The C-terminal domain-containing protein of the adenylyltransferase SoFic-like family, from Alphaproteobacteria, posed a mixed chemical problem. Its site combined exposed hydrophobic side chains on a helix with strands and loops rich in arginine and tyrosine, so a binder had to cover nonpolar surface while accommodating charged and hydrogen-bonding groups. The binder was a 126-residue nanobody. All structures here were predicted, and the binding outcomes were computed from them rather than measured.

Target sequence: MNAGEASVATEARGVAQTAKDTLALIEGMRVLMADYKQRIRADHPKGYSQDLLNELFRHPYTRIKYVEQELGVSRPTATKYLDTLAAAGFLDKQRIGRNNYYMNQRLVALFVDGAA

Starting nanobody: QVQLVESGGGLVQAGGSLRLSCAASGRLFYLMLVGWYRQAPGKQRELVAAIMPDDDTDYGDFVKGRFTISRGNAKNTVYLQMNSLSVEDTAVYYCAAGRPRGYYYDLYNMSDYDYWGQGTQVTVSS

Backbone model:
Amino acid sequence: MNAGEASVATEARGVAQTAKDTLALIEGMRVLMADYKQRIRADHPKGYSQDLLNELFRHPYTRIKYVEQELGVSRPTATKYLDTLAAAGFLDKQRIGRNNYYMNQRLVALFVDGAA
Amino acid sequence: QVQLVESGGGLVQAGGSLRLSCAASGRLFYLMLVGWYRQAPGKQRELVAAIMPDDDTDYGDFVKGRFTISRGNAKNTVYLQMNSLSVEDTAVYYCAAGRPRGYYYDLYNMSDYDYWGQGTQVTVSS
């Protein structure tokens, strides 16, 4: 096999493996999102909305300002939603630099470890 | 594994500009805390600039608006645009990245950064 053919074969294998890893990550996210949906609706129904759930899974982090923006709620309401979820263990409130982030740790774990 | 490679260093006259680049391998780079550190001879490494996963930024006090950190469109590259350089900016500049975690990041704590580049020399002549 010449160098050009070996390089093409290696790239093709890499692309196929990347696609398989991506699909596994997406499935893991779907399972986790379904679990969060079920548990939040059951235990915190007044704060639950599909828009909130979508925001929790847009990135492995969110902030009060993003909840305000995406849900169209006041800052006190957004704070109450996120702090309630943090107290319940769905999110971990962290400070990075001067800003507070609410981390979806189970989603972070999927990104770090990948879907098995 | 994430590998970080800095480029864009060199010799520049005082008042001049340089743009440093940090290229990364790995699909998770866009979720990372990325920092530029510098180390002048005989001194400790110090934070120059940091960019958070949501592209919010923070700067060391000595920067005073002269430098700008940003991410490239492809999200595998972070830049440091350095303007109004002075001889005090002479140092080796290092790119560093920290993975997303479930705990506090101290931007000034080098142990919170998991990956480090080899460094690129910036020399500012008077």

Numbering is sequential along each chain and follows no antibody scheme. Every substitution was made in the nanobody, on the running best at the time.

## Gly102Leu

The Gly102Leu variant underperformed the starting design in predicted binding and was dropped. In CDR3, Gly102 had only grazed target Asp92, Gln94 and Gln105, and with leucine the complex could not be modelled reliably. A bulky nonpolar group may have suited these polar neighbours poorly, or the loop may have needed glycine's flexibility.

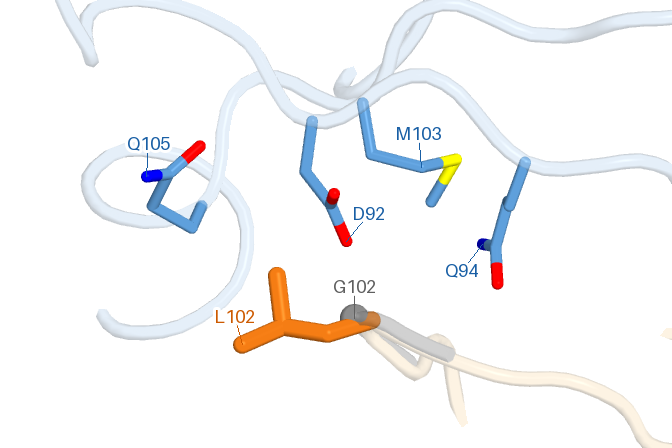
Gly102Leu beside target Asp92, Gln94, Met103 and Gln105, with the old side chain gray, the new one orange and target residues blue. Here and below, any dashes link polar atoms that lie close in one sampled model; the discussion ignores those that don't recur across predictions.

## Tyr103Ser

Swapping in Tyr103Ser gave a stronger predicted binder, which became the running best. The CDR3 tyrosine had made only marginal contact with target Gln94, whereas serine formed a backbone-to-backbone hydrogen bond with target Arg95. Binder Arg101 lost its backbone hydrogen bond to target Gln94. Because the new bond used main-chain atoms, the benefit plausibly came from removing the ring and letting the loop settle against the strand.

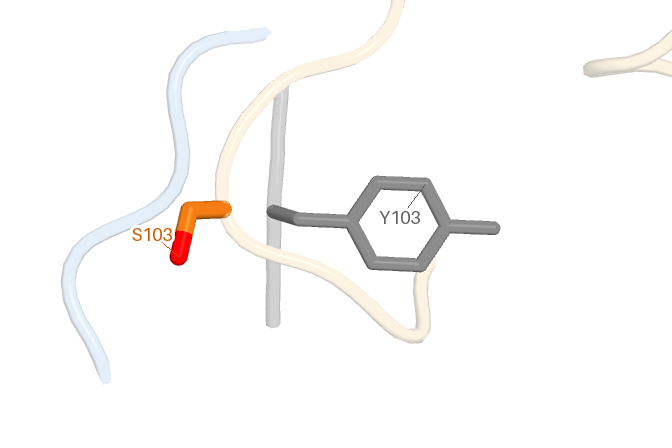
Tyr103Ser, with the old binder laid onto the new pose and no target residue near enough to draw.

## Asp54Asn + Tyr104Ala

The prediction for Asp54Asn + Tyr104Ala was poorer binding, and neither was kept. Asp54 in CDR2 had formed a salt bridge with target Arg63 and hydrogen bonds with target Tyr66 and Tyr101, while Tyr104 in CDR3 had rested against target Arg95. The variant had no dependable placement, and the loss could not be assigned to either substitution.

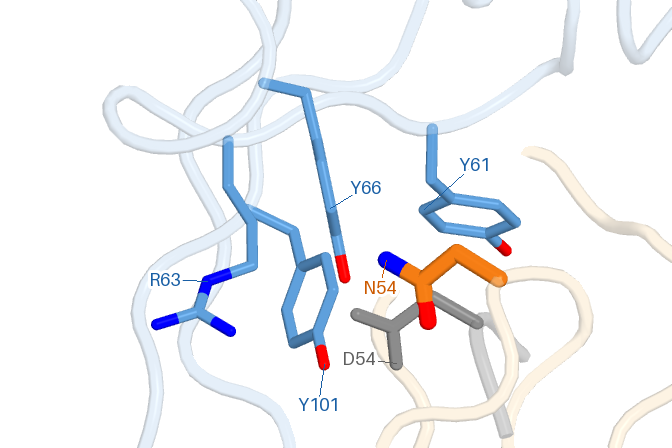
Asp54Asn among target Tyr61, Arg63, Tyr66 and Tyr101.

## Leu33Val

Carrying Leu33Val, the binder was predicted to attach far more firmly, making it the running best. Leu33 in CDR1 had packed against target Ile96, which the shorter valine scarcely reached. Reduced contact did not itself explain the gain, though a smaller side chain may have eased crowding around that isoleucine.

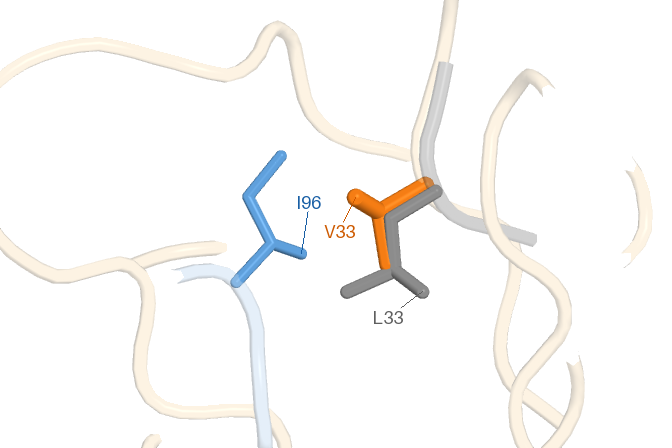
Leu33Val next to target Ile96.

## Arg99Tyr

The Arg99Tyr variant roughly paralleled the running best in predicted binding and was not retained. Arg99 in CDR3 had brushed target Val112. Tyrosine hydrogen-bonded to target Gln105 and lay against target Val108, and binder Pro100 gained a backbone hydrogen bond to target Gln94. These added contacts brought no clear advantage.

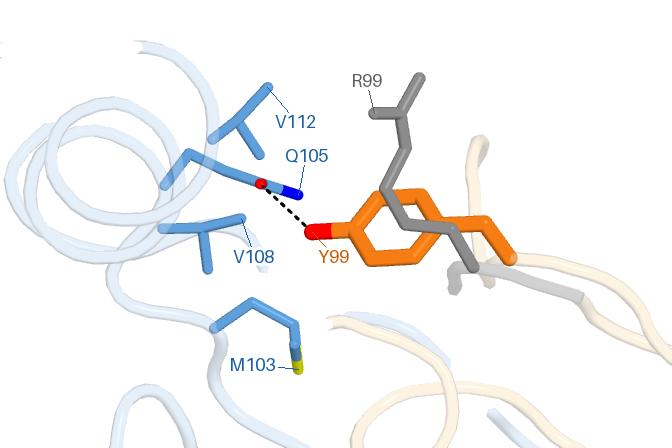
Arg99Tyr with target Met103, Gln105, Val108 and Val112.

## Ser103Asp + Tyr104Asp

Introducing Ser103Asp + Tyr104Asp left a weaker predicted binder, so the running best stood. Position 103 traded its main-chain pairing with target Arg95 for a backbone hydrogen bond to target Gln94. Asp104 still touched target Arg95 and hydrogen-bonded to its backbone. The shifted bonding, the missing aromatic ring or repulsion between adjacent carboxylates could each have contributed.

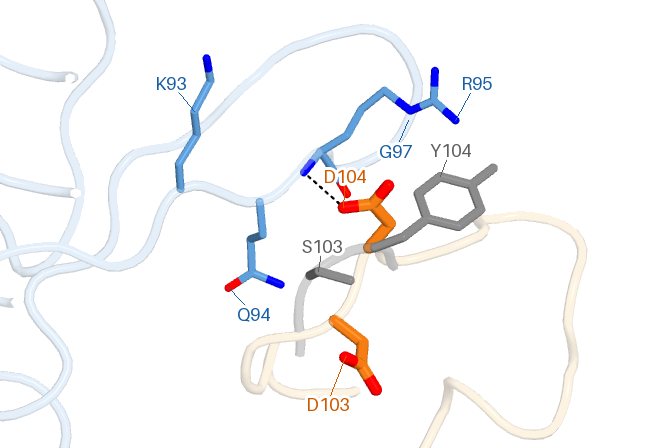
Ser103Asp + Tyr104Asp alongside target Lys93, Gln94, Arg95 and Gly97.

## Leu107Val

Leu107Val left predicted binding essentially unaffected, and leucine stayed. This CDR3 residue had sat against target Gly97, and valine made only slight contact there, suggesting that the extra reach mattered little.

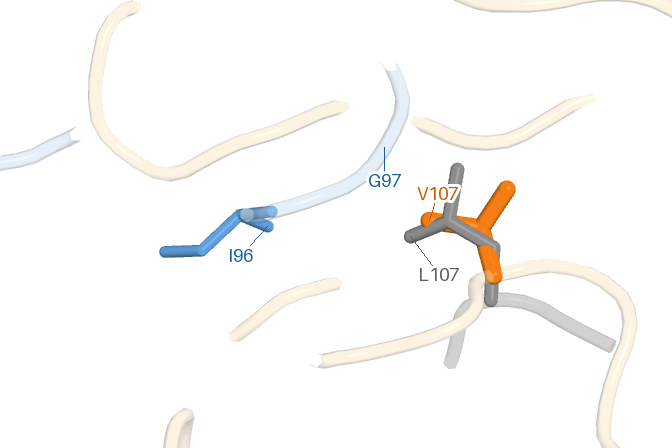
Leu107Val near target Ile96 and Gly97.

## Asp54Ile

With Asp54Ile, the binder was expected to attach about as firmly, and aspartate was retained. Isoleucine gave up the salt bridge and hydrogen bonds but packed against target His59, Tyr61, Thr62, Arg63, Tyr66 and Tyr101. The backbone hydrogen bond of binder Pro53 moved from target Tyr61 to His59. Binder Asp56 exchanged its hydrogen bond to target Asn99 for one to Tyr101 and gained a salt bridge with target Lys65. Broader packing and rearranged neighbours apparently compensated for the lost carboxylate.

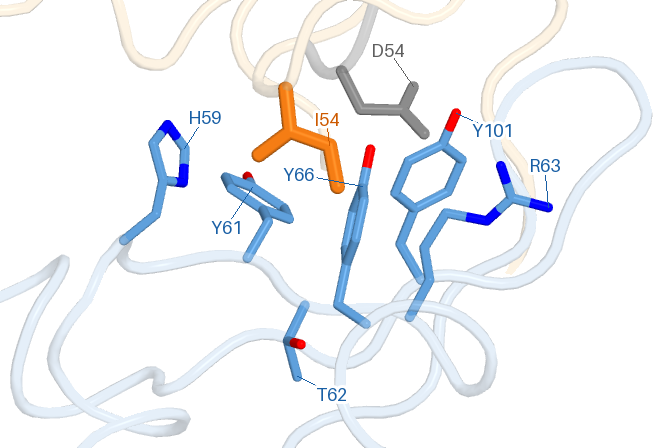
Asp54Ile among target His59, Tyr61, Thr62, Arg63, Tyr66 and Tyr101.

## Val33Tyr + Asp56Arg

The Val33Tyr + Asp56Arg variant fell far below the running best in predicted binding and was discarded. Val33 had lightly touched target Ile96, and Asp56 in CDR2 had formed a salt bridge with target Arg63 and a hydrogen bond with target Asn99. No trustworthy bound arrangement emerged. Crowding at position 33 and charge repulsion at position 56 were both plausible, but were not separated.

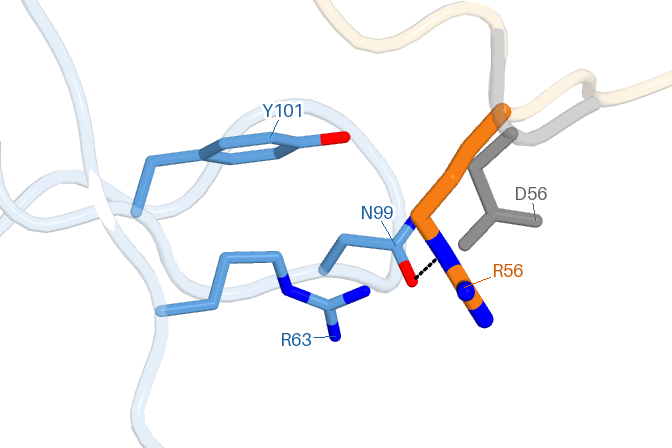
Asp56Arg with target Arg63, Asn99 and Tyr101.

## Met52Phe + Arg101Leu

Swapping in Met52Phe + Arg101Leu produced a far weaker predicted binder, and the pair was dropped. Met52 in CDR2 had nestled against target Ile96 and Tyr101, while Arg101 in CDR3 had skimmed target Gln94. The variant's position on the target was uncertain. A rigid ring may not have fitted where flexible methionine did, although losing the arginine could also have mattered.

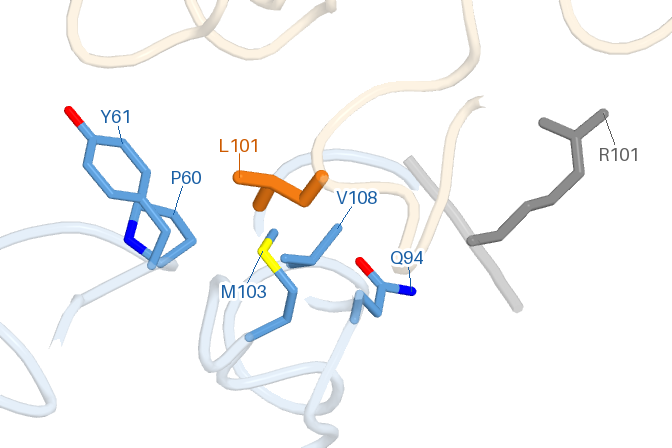
Arg101Leu, with the variant laid onto the earlier design's pose, near target Pro60, Tyr61, Gln94, Met103 and Val108.

## Val34Met

For Val34Met, computed binding was about unchanged, and valine remained. Neither side chain at this CDR1 position made consistent contact with the target, which fitted the neutral result.

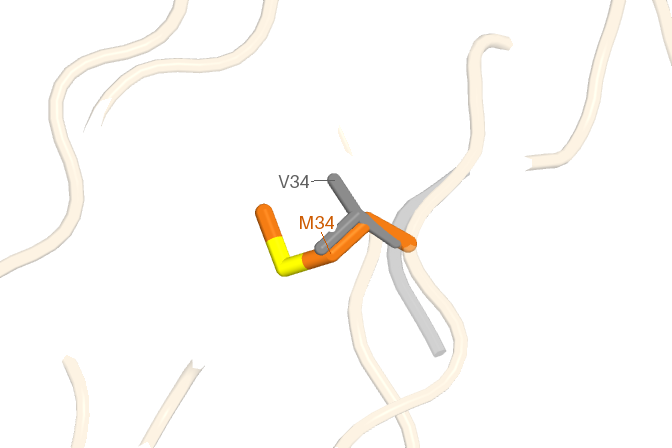
Val34Met, with no target residue close enough to draw.

## Met110Glu

Carrying Met110Glu, the binder was predicted to hold on with similar firmness, and the substitution was set aside. This CDR3 position had no persistent target contact before or after, so the added charge apparently found no partner there.

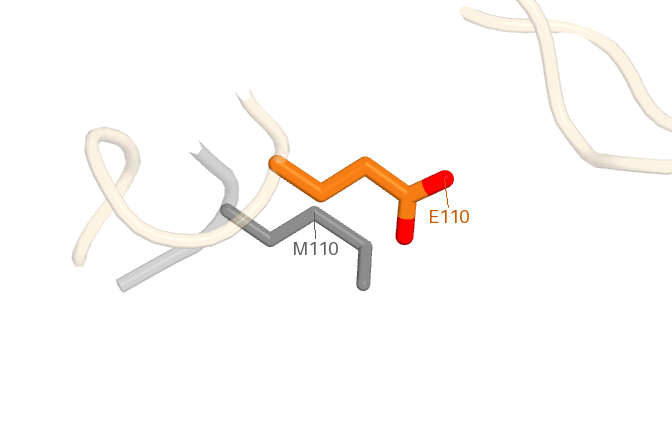
Met110Glu, with no target residue within drawing range.

## Tyr30Phe + Ser103Glu

The Tyr30Phe + Ser103Glu variant outperformed the running best in predicted binding and replaced it. In CDR1, Tyr30 had hardly reached target Phe111, whereas phenylalanine packed against target Pro60, a suitable partner for a nonpolar ring. Glu103 preserved the main-chain bond with target Arg95, while binder Gly102 lost a backbone hydrogen bond to target Gln94. Glutamate may have complemented the nearby positive charge, but no salt bridge appeared, and neither substitution was tested alone.

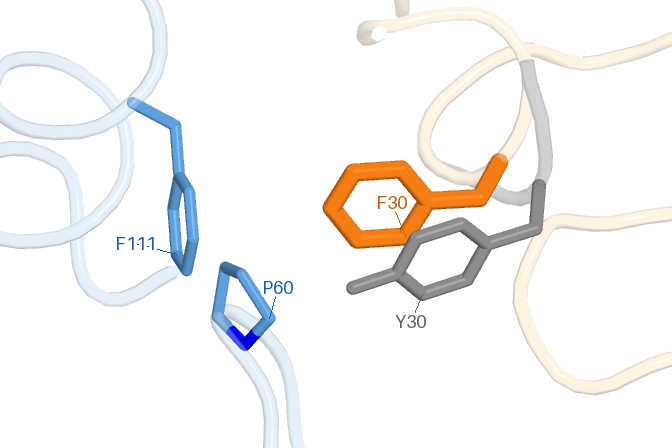
Tyr30Phe beside target Pro60 and Phe111.

## Leu31Trp + Arg101Thr

Introducing Leu31Trp + Arg101Thr made a weaker predicted binder, and neither was carried forward. Tryptophan in CDR1 kept leucine's contact with target Pro60 and added target Phe111. Threonine, like arginine, only grazed target Gln94, to which binder Gly102 regained its backbone hydrogen bond. These contacts did not explain the decline.

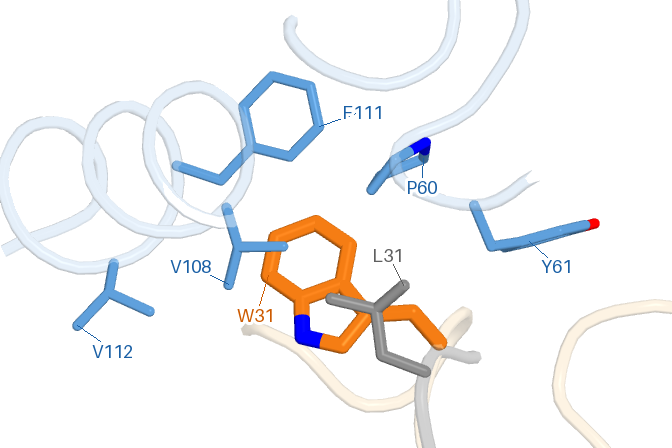
Leu31Trp with target Pro60, Tyr61, Val108, Phe111 and Val112.

## Leu28Ser

The prediction for Leu28Ser was little change in binding, and leucine stayed. Leu28 in CDR1 had covered Phe111, Val112 and Ala115 on the target's helix, while serine merely brushed Val112. That hydrophobic contact therefore seemed dispensable.

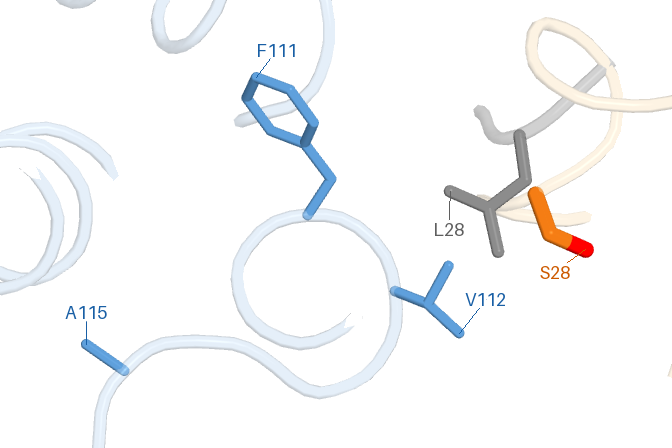
Leu28Ser near target Phe111, Val112 and Ala115.

## Leu28Tyr

With Leu28Tyr, the binder was expected to attach about equally firmly, leaving the running best in place. Of leucine's partners, tyrosine packed only against target Val112. Similar results for small polar, aliphatic and aromatic residues suggested a tolerant position.

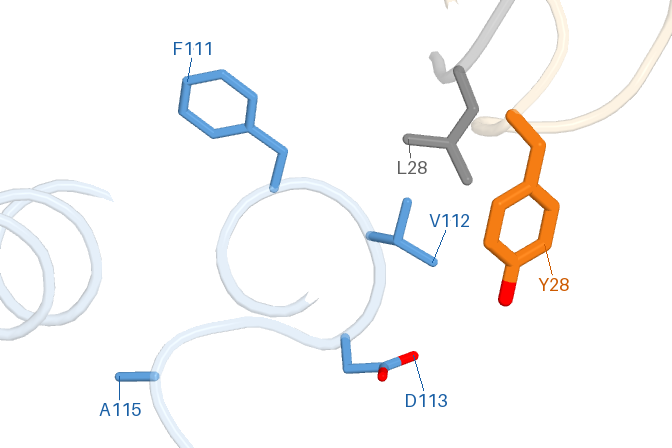
Leu28Tyr near target Phe111, Val112, Asp113 and Ala115.

## The best design and what the target favored

The best design carried Tyr30Phe + Leu33Val + Tyr103Glu relative to the start. Its predicted binding was far better, and its interface was modelled with moderate confidence.

Final nanobody: QVQLVESGGGLVQAGGSLRLSCAASGRLFFLMVVGWYRQAPGKQRELVAAIMPDDDTDYGDFVKGRFTISRGNAKNTVYLQMNSLSVEDTAVYYCAAGRPRGEYYDLYNMSDYDYWGQGTQVTVSS

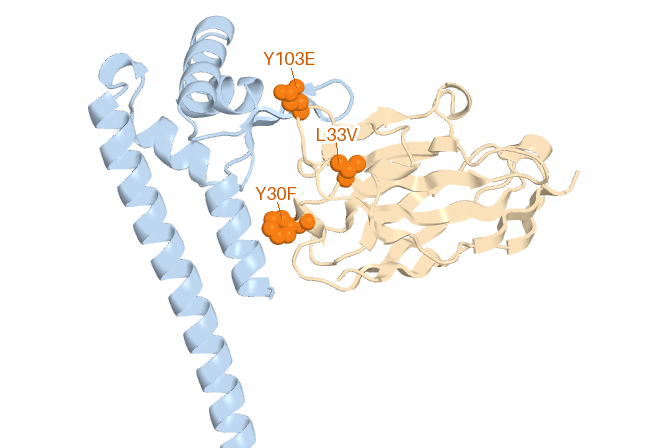
The final complex, with the target pale blue, the binder pale orange and side chains that differ from the start as orange spheres.

The predictions favored compact valine at binder position 33, near target Ile96, which binder Met52, Pro100 and Tyr105 covered. They also favored CDR3 main-chain pairing with target Arg95 and Gly97 through positions 103 and 105, with serine or glutamate at 103 and Tyr104 lying against Arg95. Nonpolar Phe30 and Leu31 met target Pro60, though Phe30 was favored only in company with Glu103. Binder Asp54 and Asp56 paired with target Arg63, and Asp58 with target Arg98, but isoleucine served about as well at 54.

Binder positions 28, 34, 99, 107 and 110 tolerated the substitutions tried. The predictions argued against leucine at 102 or 33 and tyrosine at 103. On the weaker evidence of paired substitutions, they also discouraged aromatic bulk at 31, 33 or 52, a positive charge at 56, and replacing Arg101 or Tyr104.